# Reading a nanobody's interface with a DUF1488 family protein

The surface this nanobody covers is a stretch of β-strands and neighboring loops on a DUF1488 family protein from Aquabacterium sp. Hydrophobic and charged side chains lie close together there, and the binder meets them with its CDR3 loop.

Target: MSFEPYFHDASATVRFWVPSGESGIGAMIGSEILTYCFRGRGDEGEPMKVYTAHRDQIHEAVLKRMAAGAREPVILKRHDLGIVGA

Starting nanobody: QVQLVESGGGSVQAGGSLRLSCAASGSTSSIYAMAWFRQAPGKGREGVAVIASSPYYADAVKGRFTISQDNAKNTLYLQMNSLKPEDTAMYYCAALDFPYREGSNFDEDIFDYWGQGTQVTVSS

Co-folded model of the target and the binder:
């Protein structure tokens, strides 16, 4: 089932859905990973805005994890994204 | 917003059985999955079993442990049979506050709520 991306306050993560054919993949990314990997590009300090600005790259990382055998929900790690604009 | 309280731990001889319980309270309607983890002294915490739409088990406990839940009582169980000394650990209940999806992930980093643990000691 699909859902709109949202920020989960208690864990400080963005939680989102990656379309995959007729189904999808539940995933999450920590706000600290968004800051580290994207250096706040987009609208600095706003995890949902940083996520939205880099959504295609973030979704691609989830799909790569799944292709490598990950199980959902996928929590992205720092090394899944690399440092953007470094 | 969710509190988890484990019980049922204790000491047992190898080959014995224990049943752990985890009572969940608070805003439990959004809980997608629940799990048991364990941590032996001096070791990292490891996944034991997770249940969402289906149960999944670590290889070390397959065939010996059974995870189940009673949604009417908001209670998670772990039936542990054929216990071995290497099962000695602090056992933790964990819960994931996430919209519905199939899943079997044992990565402790996805779980939002944790109990304080219950000790299981298996003597030879």
């Amino acid at each position: 089932m699909s859902f709109e991306p949202y920020f989960h306050d208690a864990s400080a993560t963005v939680r989102f859905w990656v379309p995959s054919g007729e189904s999808g993949i539940g995933a999450m990314i920590g706000s600290e990973i968004l800051t580290y990997c994207f250096r706040g590009r987009g609208d600095e300090g706003e995890p949902m805005k940083v996520y939205t600005a880099h959504r295609d790259q973030i979704h691609e990382a989830v799909l790569k994890r799944m292709a490598a055998g990950a199980r959902e929900p996928v929590i992205l790690k720092r090394h899944d994204l690399g440092i953007v604009g470094a | 917003q969710v509190q988890l309280v484990e019980s049922g731990g204790g000491s047992v001889q190898a080959g014995g059985s224990l049943r752990l319980s985890c009572a969940a309270s608070g805003s439990t309607s959004s809980i997608y999955a629940m799990a048991w983890f364990r941590q032996a002294p001096g070791k990292g915490r490891e996944g034991v079993a997770v249940i969402a739409s289906s149960p999944y088990y670590a290889d070390a406990v397959k065939g010996r442990f059974t995870i189940s839940q009673d949604n009417a009582k908001n209670t998670l169980y772990l039936q542990m049979n054929s216990l071995k000394p290497e099962d000695t650990a602090m056992y933790y209940c964990a819960a994931l506050d996430f919209p519905y999806r199939e899943g079997s992930n044992f990565d402790e980093d996805i779980f939002d709520y944790w109990g304080q643990g219950t000790q299981v000691t298996v003597s030879s």

All structures here, and all effects on binding, come from computational prediction, with no laboratory measurement behind them. Residues are numbered sequentially along each chain, not by an antibody scheme. Every replacement is in the binder, and each design is compared with the running best, initially the starting nanobody.

## Design 1

Problem: Binder Asp97 hydrogen-bonds to target His8 and Arg15, and Phe98 lies against target Phe3, Arg15, Gly26, Ala27, Met28 and Pro73. Binder Asn105 bonds to the target backbone at Arg71 and Pro73, while Asp107 pairs with target Lys77. How would binding shift with D97Q, F98Y, N105Q and D107R?

Solution: It is predicted to weaken greatly, and no reliable pose emerges. Arginine may repel target Lys77, but the replacements cannot be judged separately.

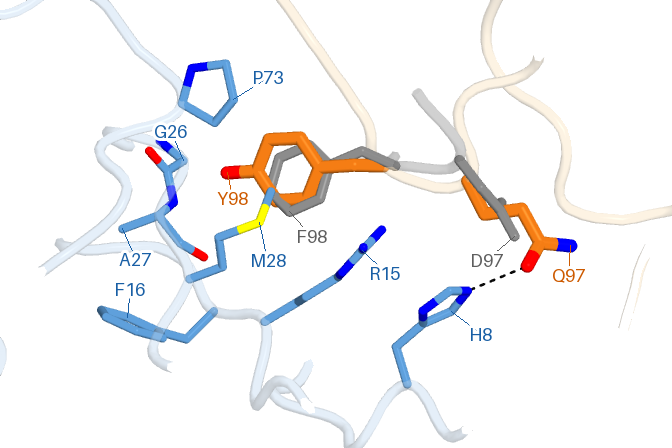
F98Y and D97Q near target His8, Arg15 and Met28, with old side chains gray, new ones orange and target residues blue. Each close-up shows one of several predicted models, with close polar atoms joined by dashes; the text counts only contacts that most of the models share.

## Design 2

Problem: Binder Gly103 grazes target Glu72, and Ile110 rests on target Met28, Pro73 and Ile75. Binder Asp107 and Asp112 form salt bridges with target Lys77 and Arg15, respectively. Good or bad for binding: G103K, D107W, I110E and D112H?

Solution: Very bad, by prediction, with the binder's placement uncertain. Putting a carboxylate on a hydrophobic patch while removing acidic partners elsewhere is plausibly costly.

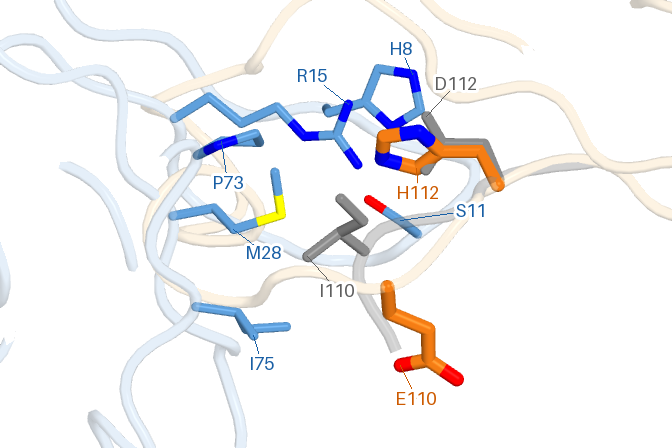
I110E and D112H, overlaid on the earlier pose, near target Arg15, Met28 and Ile75.

## Design 3

Problem: Binder Tyr100 has no stable contact, Ser104 bonds to target Arg71 and Glu72, and Asp107 and Asp112 hold their salt bridges. Is it true that Y100S, S104T, D107E and D112M would leave binding unaffected?

Solution: No, predicted binding drops sharply. Binder Glu107 pairs with target Arg65 instead of Lys77, Met112 leaves target His8 and Arg15 for Ser11, and Thr104 loses the bond to target Glu72. These rearrangements may together seat the loop less well.

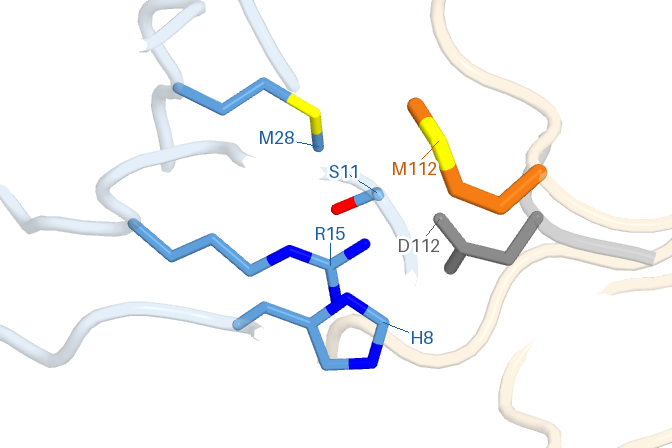
D112M beside target His8, Ser11 and Arg15.

## Design 4

Problem: Binder Asp97 bonds to target His8 and Arg15, while Glu102, Ser104 and Asn105 lie along the target's Arg71–Pro73 loop, Glu102 only loosely. Would the binder bind better or worse after D97A, E102I, S104D and N105G?

Solution: Much worse, the prediction suggests, with no trustworthy complex. Alanine and glycine cannot make side-chain hydrogen bonds, so separate attachment points may loosen at once.

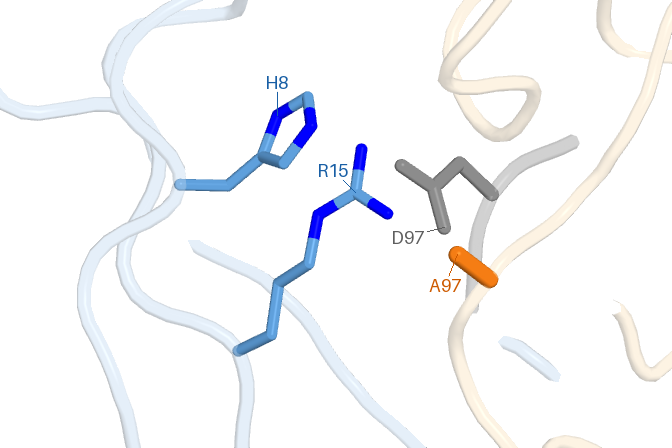
D97A beside target His8 and Arg15.

## Design 5

Problem: Binder Tyr56, in CDR2, brushes target Arg71, where Asn105 also packs. Binder Asp109 contacts target Ile75 and Lys77, and Asp112 contacts target His8 and Arg15. Is the variant with Y56I, N105R, D109G and D112V affinity-enhancing, affinity-reducing or neutral?

Solution: Strongly affinity-reducing, as computed, and its pose is unresolved. Removing acids and adding arginine probably suits these basic target residues poorly.

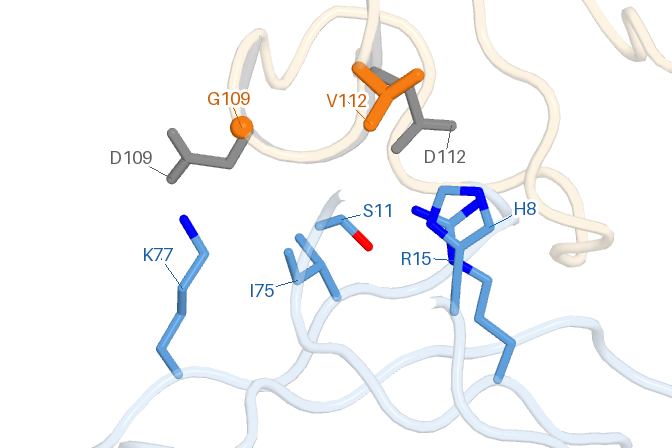
D112V and D109G, overlaid on the earlier pose, near target Arg15, Ile75 and Lys77.

## Design 6

Problem: The ring of binder Phe98 spans the target from Phe3 and Arg15 across Gly26–Met28 to Pro73. What would F98Q alone do to binding?

Solution: Binding is expected to weaken severely, and no dependable pose is found. A flexible, polar amide is apparently a poor substitute for a broad nonpolar ring.

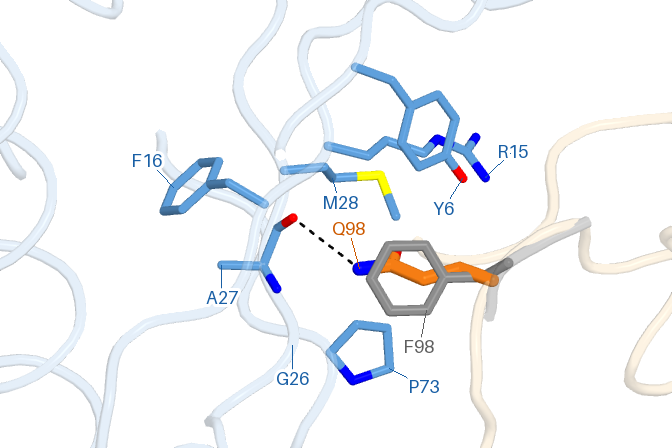
F98Q among target Arg15, Gly26, Ala27, Met28 and Pro73.

## Design 7

Problem: Binder Asp112 leans on target His8 and pairs with target Arg15. Is D112E good or bad for binding?

Solution: Bad, according to the prediction. Glu112 keeps both interactions and reaches target Ser11, but binder Phe98 and Pro99 change contacts and Asn105 stops packing against target Arg71. The extra methylene may displace the loop, though the contacts give no clear cause.

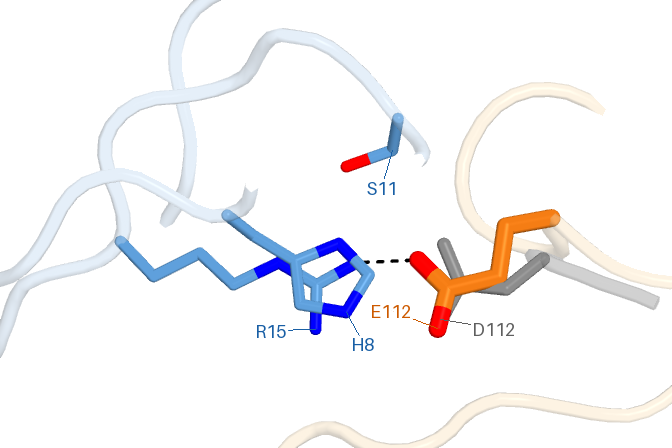
D112E beside target His8, Ser11 and Arg15.

## Design 8

Problem: Binder Asp97 bonds to target His8 and Arg15, Arg101 has no lasting partner, and Glu102 and Gly103 skim target Glu72. Would D97W, R101L, E102L and G103K leave binding unchanged?

Solution: No, modelled binding falls steeply, without a credible pose. Tryptophan may crowd the polar site at target His8, although the other replacements could contribute.

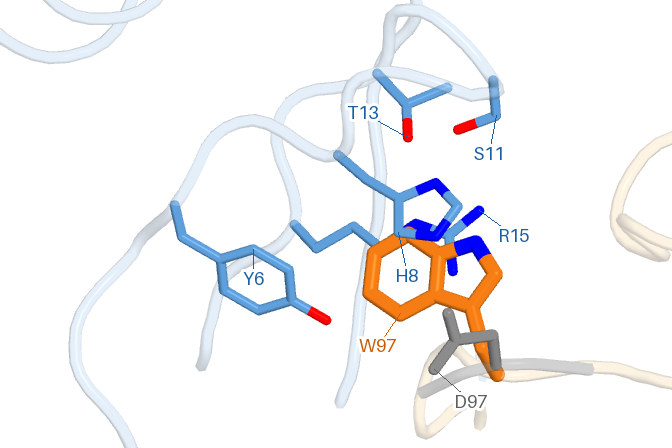
D97W, overlaid on the earlier pose, near target Tyr6, His8 and Arg15.

## Design 9

Problem: Binder Leu96 touches target Pro73, and Asp112 pairs with target Arg15, while Arg101 and Gly103 make little contact. Is binding better or worse after L96W, R101T, G103L and D112Q?

Solution: Far worse, in the prediction, with no convincing placement. Added bulk and lost glycine flexibility might distort the loop, but no single cause is isolated.

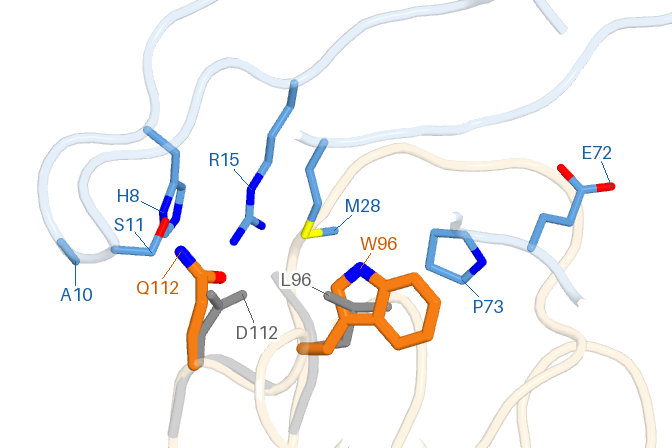
D112Q and L96W, overlaid on the earlier pose, near target His8, Arg15 and Pro73.

## Design 10

Problem: Binder Asp109 rests against target Ile75 and forms a salt bridge with target Lys77. Does D109N enhance affinity, reduce it or leave it alone?

Solution: It reduces predicted affinity. Asn109 only grazes those residues. Since asparagine is nearly the same size as aspartate, the missing charge is the likely reason.

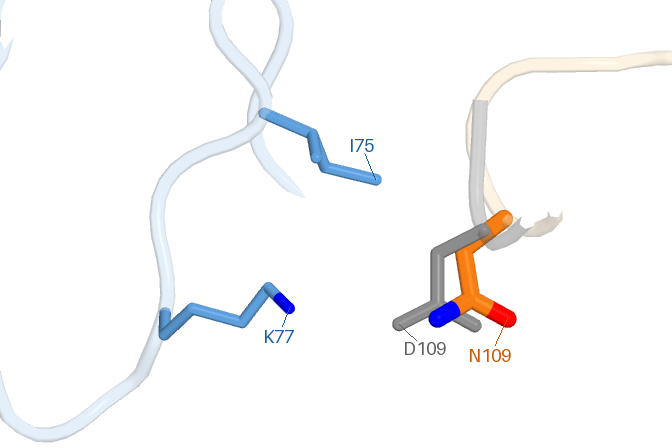
D109N beside target Ile75 and Lys77.

## Design 11

Problem: Binder Tyr100 sits in CDR3 without a consistent target contact. How would binding respond to Y100L?

Solution: It is predicted to strengthen, and this design becomes the running best. Leu100 settles against target Glu72 and Pro73, suggesting that a compact hydrophobic side chain fits where tyrosine does not. The gain comes even though binder Phe98 leaves target Phe3 and takes over Tyr6 from binder Pro99, and Asp109 slips off target Ile75.

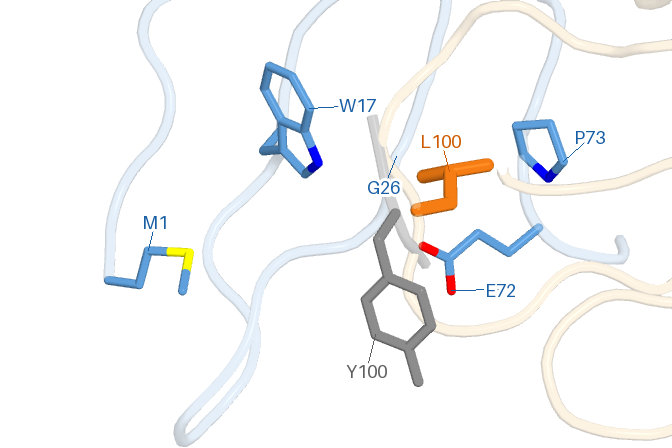
Y100L near target Trp17, Glu72 and Pro73.

## Design 12

Problem: With Leu100 carried forward, binder Phe98 covers target Tyr6, Arg15, Trp17, Gly26, Ala27, Met28 and Pro73. Would F98L be good or bad for binding?

Solution: Very bad, as modelled. Leu98 reaches only target Phe3, Arg15 and Pro73. Taken with the glutamine result, this suggests that the site needs the ring's breadth as well as its hydrophobicity.

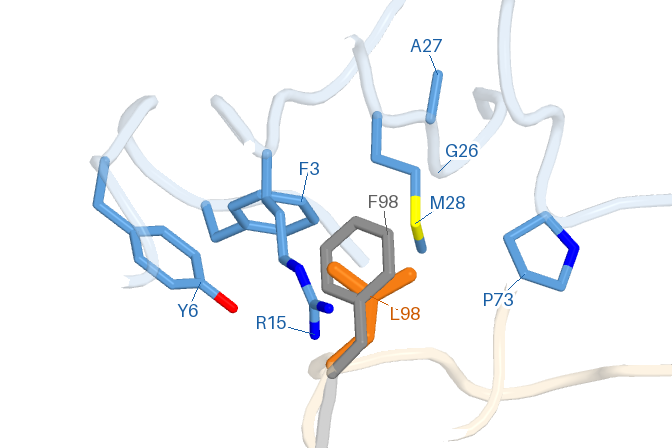
F98L among target Phe3, Arg15, Met28 and Pro73.

## Design 13

Problem: Binder Ser104 makes a backbone-to-backbone hydrogen bond with target Glu72. Is it true that S104H would make no difference?

Solution: No, computed binding drops. His104 bonds to and packs against target Arg71, but the backbone bond disappears and binder Asn105 loses its own packing on that arginine. The larger side chain may compete with its neighbor.

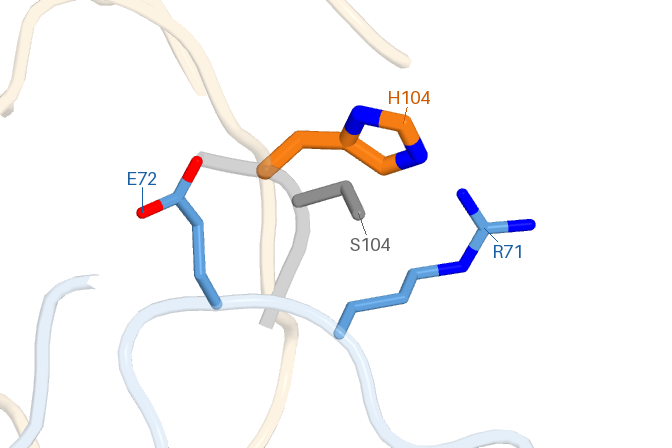
S104H beside target Arg71 and Glu72.

## Design 14

Problem: Binder Asp112 still contacts target His8 and pairs with target Arg15. Would binding be better or worse after D112T?

Solution: Neither: it is predicted to be similar, so Asp112 stays. Thr112 hydrogen-bonds to target Arg15 and touches target Ala10 and Ser11. Binder Asp97 gains a salt bridge with that arginine, and Arg101 with target Glu72, perhaps offsetting the lost ion pair and some lost packing. Short polar residues seem to suit position 112 better than the longer glutamate.

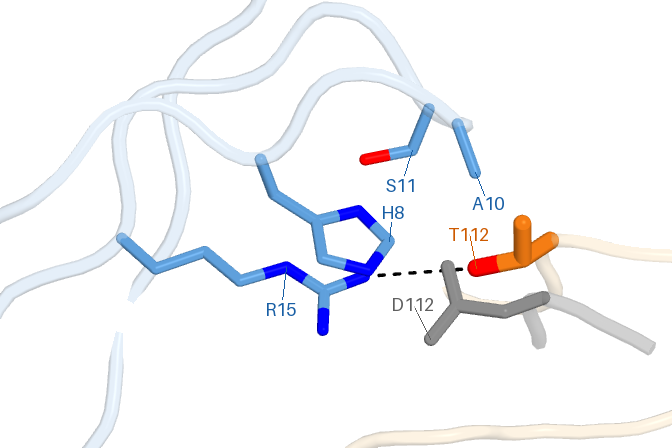
D112T beside target His8, Ala10, Ser11 and Arg15.

## Design 15

Problem: Binder Asp97 bonds to target His8 and Arg15, and Ile110 covers target Met28, Pro73 and Ile75. Binder Arg101 and Phe106 have no persistent contacts. How should the variant with D97E, R101K, F106W and I110L be classified: affinity-enhancing, affinity-reducing or neutral?

Solution: Affinity-enhancing, by prediction, and all four replacements join the running best. Binder Lys101 pairs with target Glu72 and hydrogen-bonds to target Ser23 and the Gly24 backbone. Binder Glu97 keeps the earlier bonds and adds packing on target His8, Leu110 preserves the hydrophobic contacts, and Trp106 remains unengaged. Binder Tyr113 also reaches target Ala10. The lysine's network is an attractive explanation, but no replacement is tested alone.

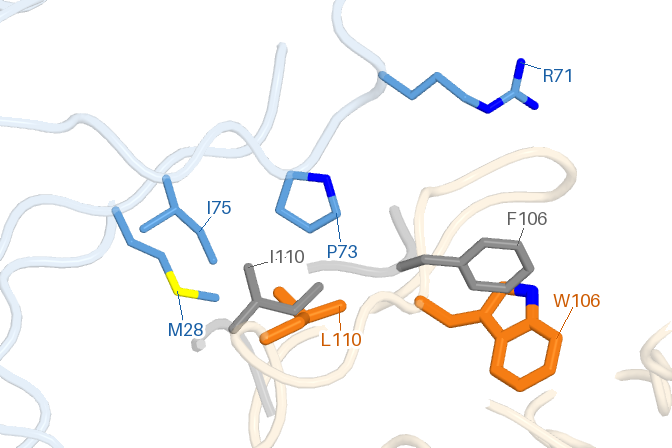
I110L and F106W near target Met28, Arg71, Pro73 and Ile75.

## Design 16

Problem: Binder Glu97 engages target His8 and Arg15, and Lys101 links target Ser23, Gly24 and Glu72. Binder Ser104 now only skims the target's Arg71–Pro73 loop, and Trp106 has no regular partner. How would binding shift with E97D, K101F, S104E and W106L?

Solution: It is expected to weaken greatly. Asp97 retains the glutamate's contacts, but Phe101 touches only target Pro73. Binder Pro99 and Leu100 lose packing, and Asn105 loses its backbone bond to target Glu72. Removing the lysine's network may contribute, as may placing Glu104 near an acidic target residue.

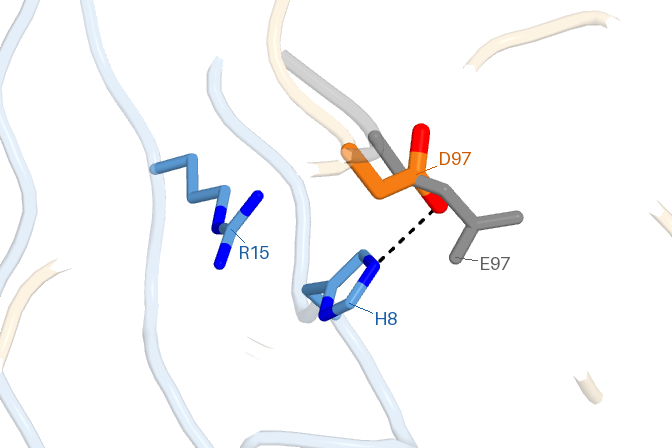
E97D beside target His8 and Arg15.

## Design 17

Problem: Binder Glu97 packs against and hydrogen-bonds to target His8, while also making a backbone hydrogen bond with target Arg15. Good or bad for binding: E97F?

Solution: Very bad, the computation indicates, leaving no reliable pose. Aspartate and glutamate both work here, so the site probably wants a hydrogen-bond acceptor that a bulky phenyl ring cannot supply.

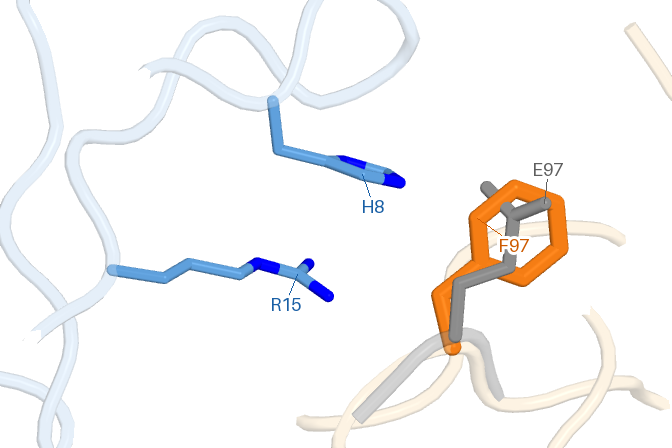
E97F, overlaid on the earlier pose, beside target His8 and Arg15.

## Design 18

Problem: Binder Asn105 packs against target Arg71 and hydrogen-bonds to the target backbone at Glu72 and Pro73. Would N105D leave binding unaffected?

Solution: No, predicted binding declines. Asp105 gains a salt bridge with target Arg71 and keeps the Glu72 bond, but loses the one to Pro73. Asparagine can donate a hydrogen bond to a backbone carbonyl and aspartate cannot, which may outweigh the new ion pair.

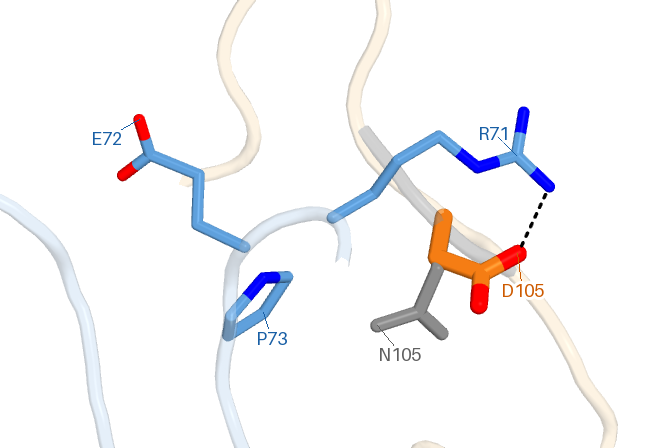
N105D beside target Arg71, Glu72 and Pro73.

## Design 19

Problem: Binder Leu96 brushes target Arg15 and Met28, while Phe98 covers those residues along with target Trp17, Gly26 and Pro73. Binder Gly103 makes a backbone hydrogen bond with target Arg71, and Asp109 pairs with target Lys77. Better or worse after L96Q, F98Q, G103D and D109W?

Solution: Much worse, as predicted, with the pose undetermined. F98Q is severely damaging by itself in the starting nanobody and could be enough here.

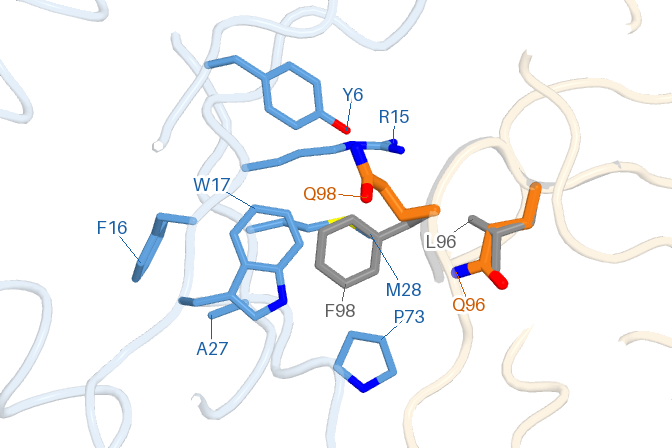
F98Q and L96Q, overlaid on the earlier pose, near target Arg15, Trp17, Met28 and Pro73.

## What the target wants from a binder

The overall best is design 15, which carries D97E, Y100L, R101K, F106W and I110L. It is predicted to bind better than the starting nanobody, with a confidently modelled interface.

Final nanobody: QVQLVESGGGSVQAGGSLRLSCAASGSTSSIYAMAWFRQAPGKGREGVAVIASSPYYADAVKGRFTISQDNAKNTLYLQMNSLKPEDTAMYYCAALEFPLKEGSNWDEDLFDYWGQGTQVTVSS

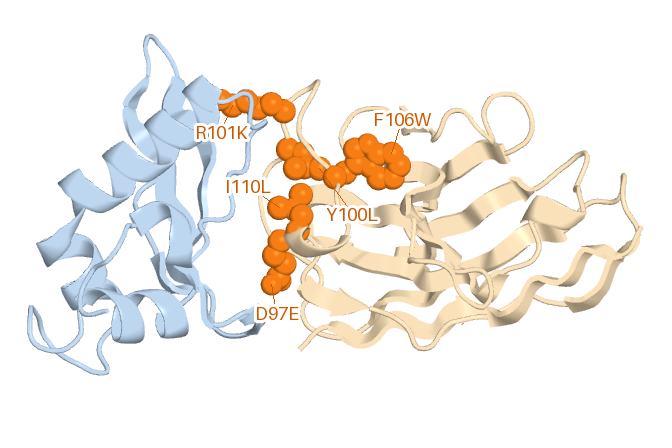
The whole final complex, with the target pale blue, the binder pale orange and side chains that differ from the start as orange spheres.

The predictions favor a hydrophobic center. Binder position 98 wants phenylalanine, spread over target Arg15, Trp17, Gly26, Met28 and Pro73. Leucine at binder position 100 adds packing on target Pro73, and leucine or isoleucine at 110 covers target Met28, Pro73 and Ile75.

Around that center, they favor well-matched polar groups on the binder: an acid at 97 for target His8, aspartate at 109 for target Lys77, asparagine at 105 for the target backbone, and a short aspartate or threonine at 112 for target Arg15. Lysine at 101 fits target Ser23, Gly24 and Glu72, though its support comes only from combined replacements.

They disfavor giving up the ring at binder position 98, putting one at 97, neutralizing 109, placing histidine at 104, lengthening the acid at 112, or swapping the amide at 105 for an acid. On this surface, a new contact may not repay the loss of one already well placed.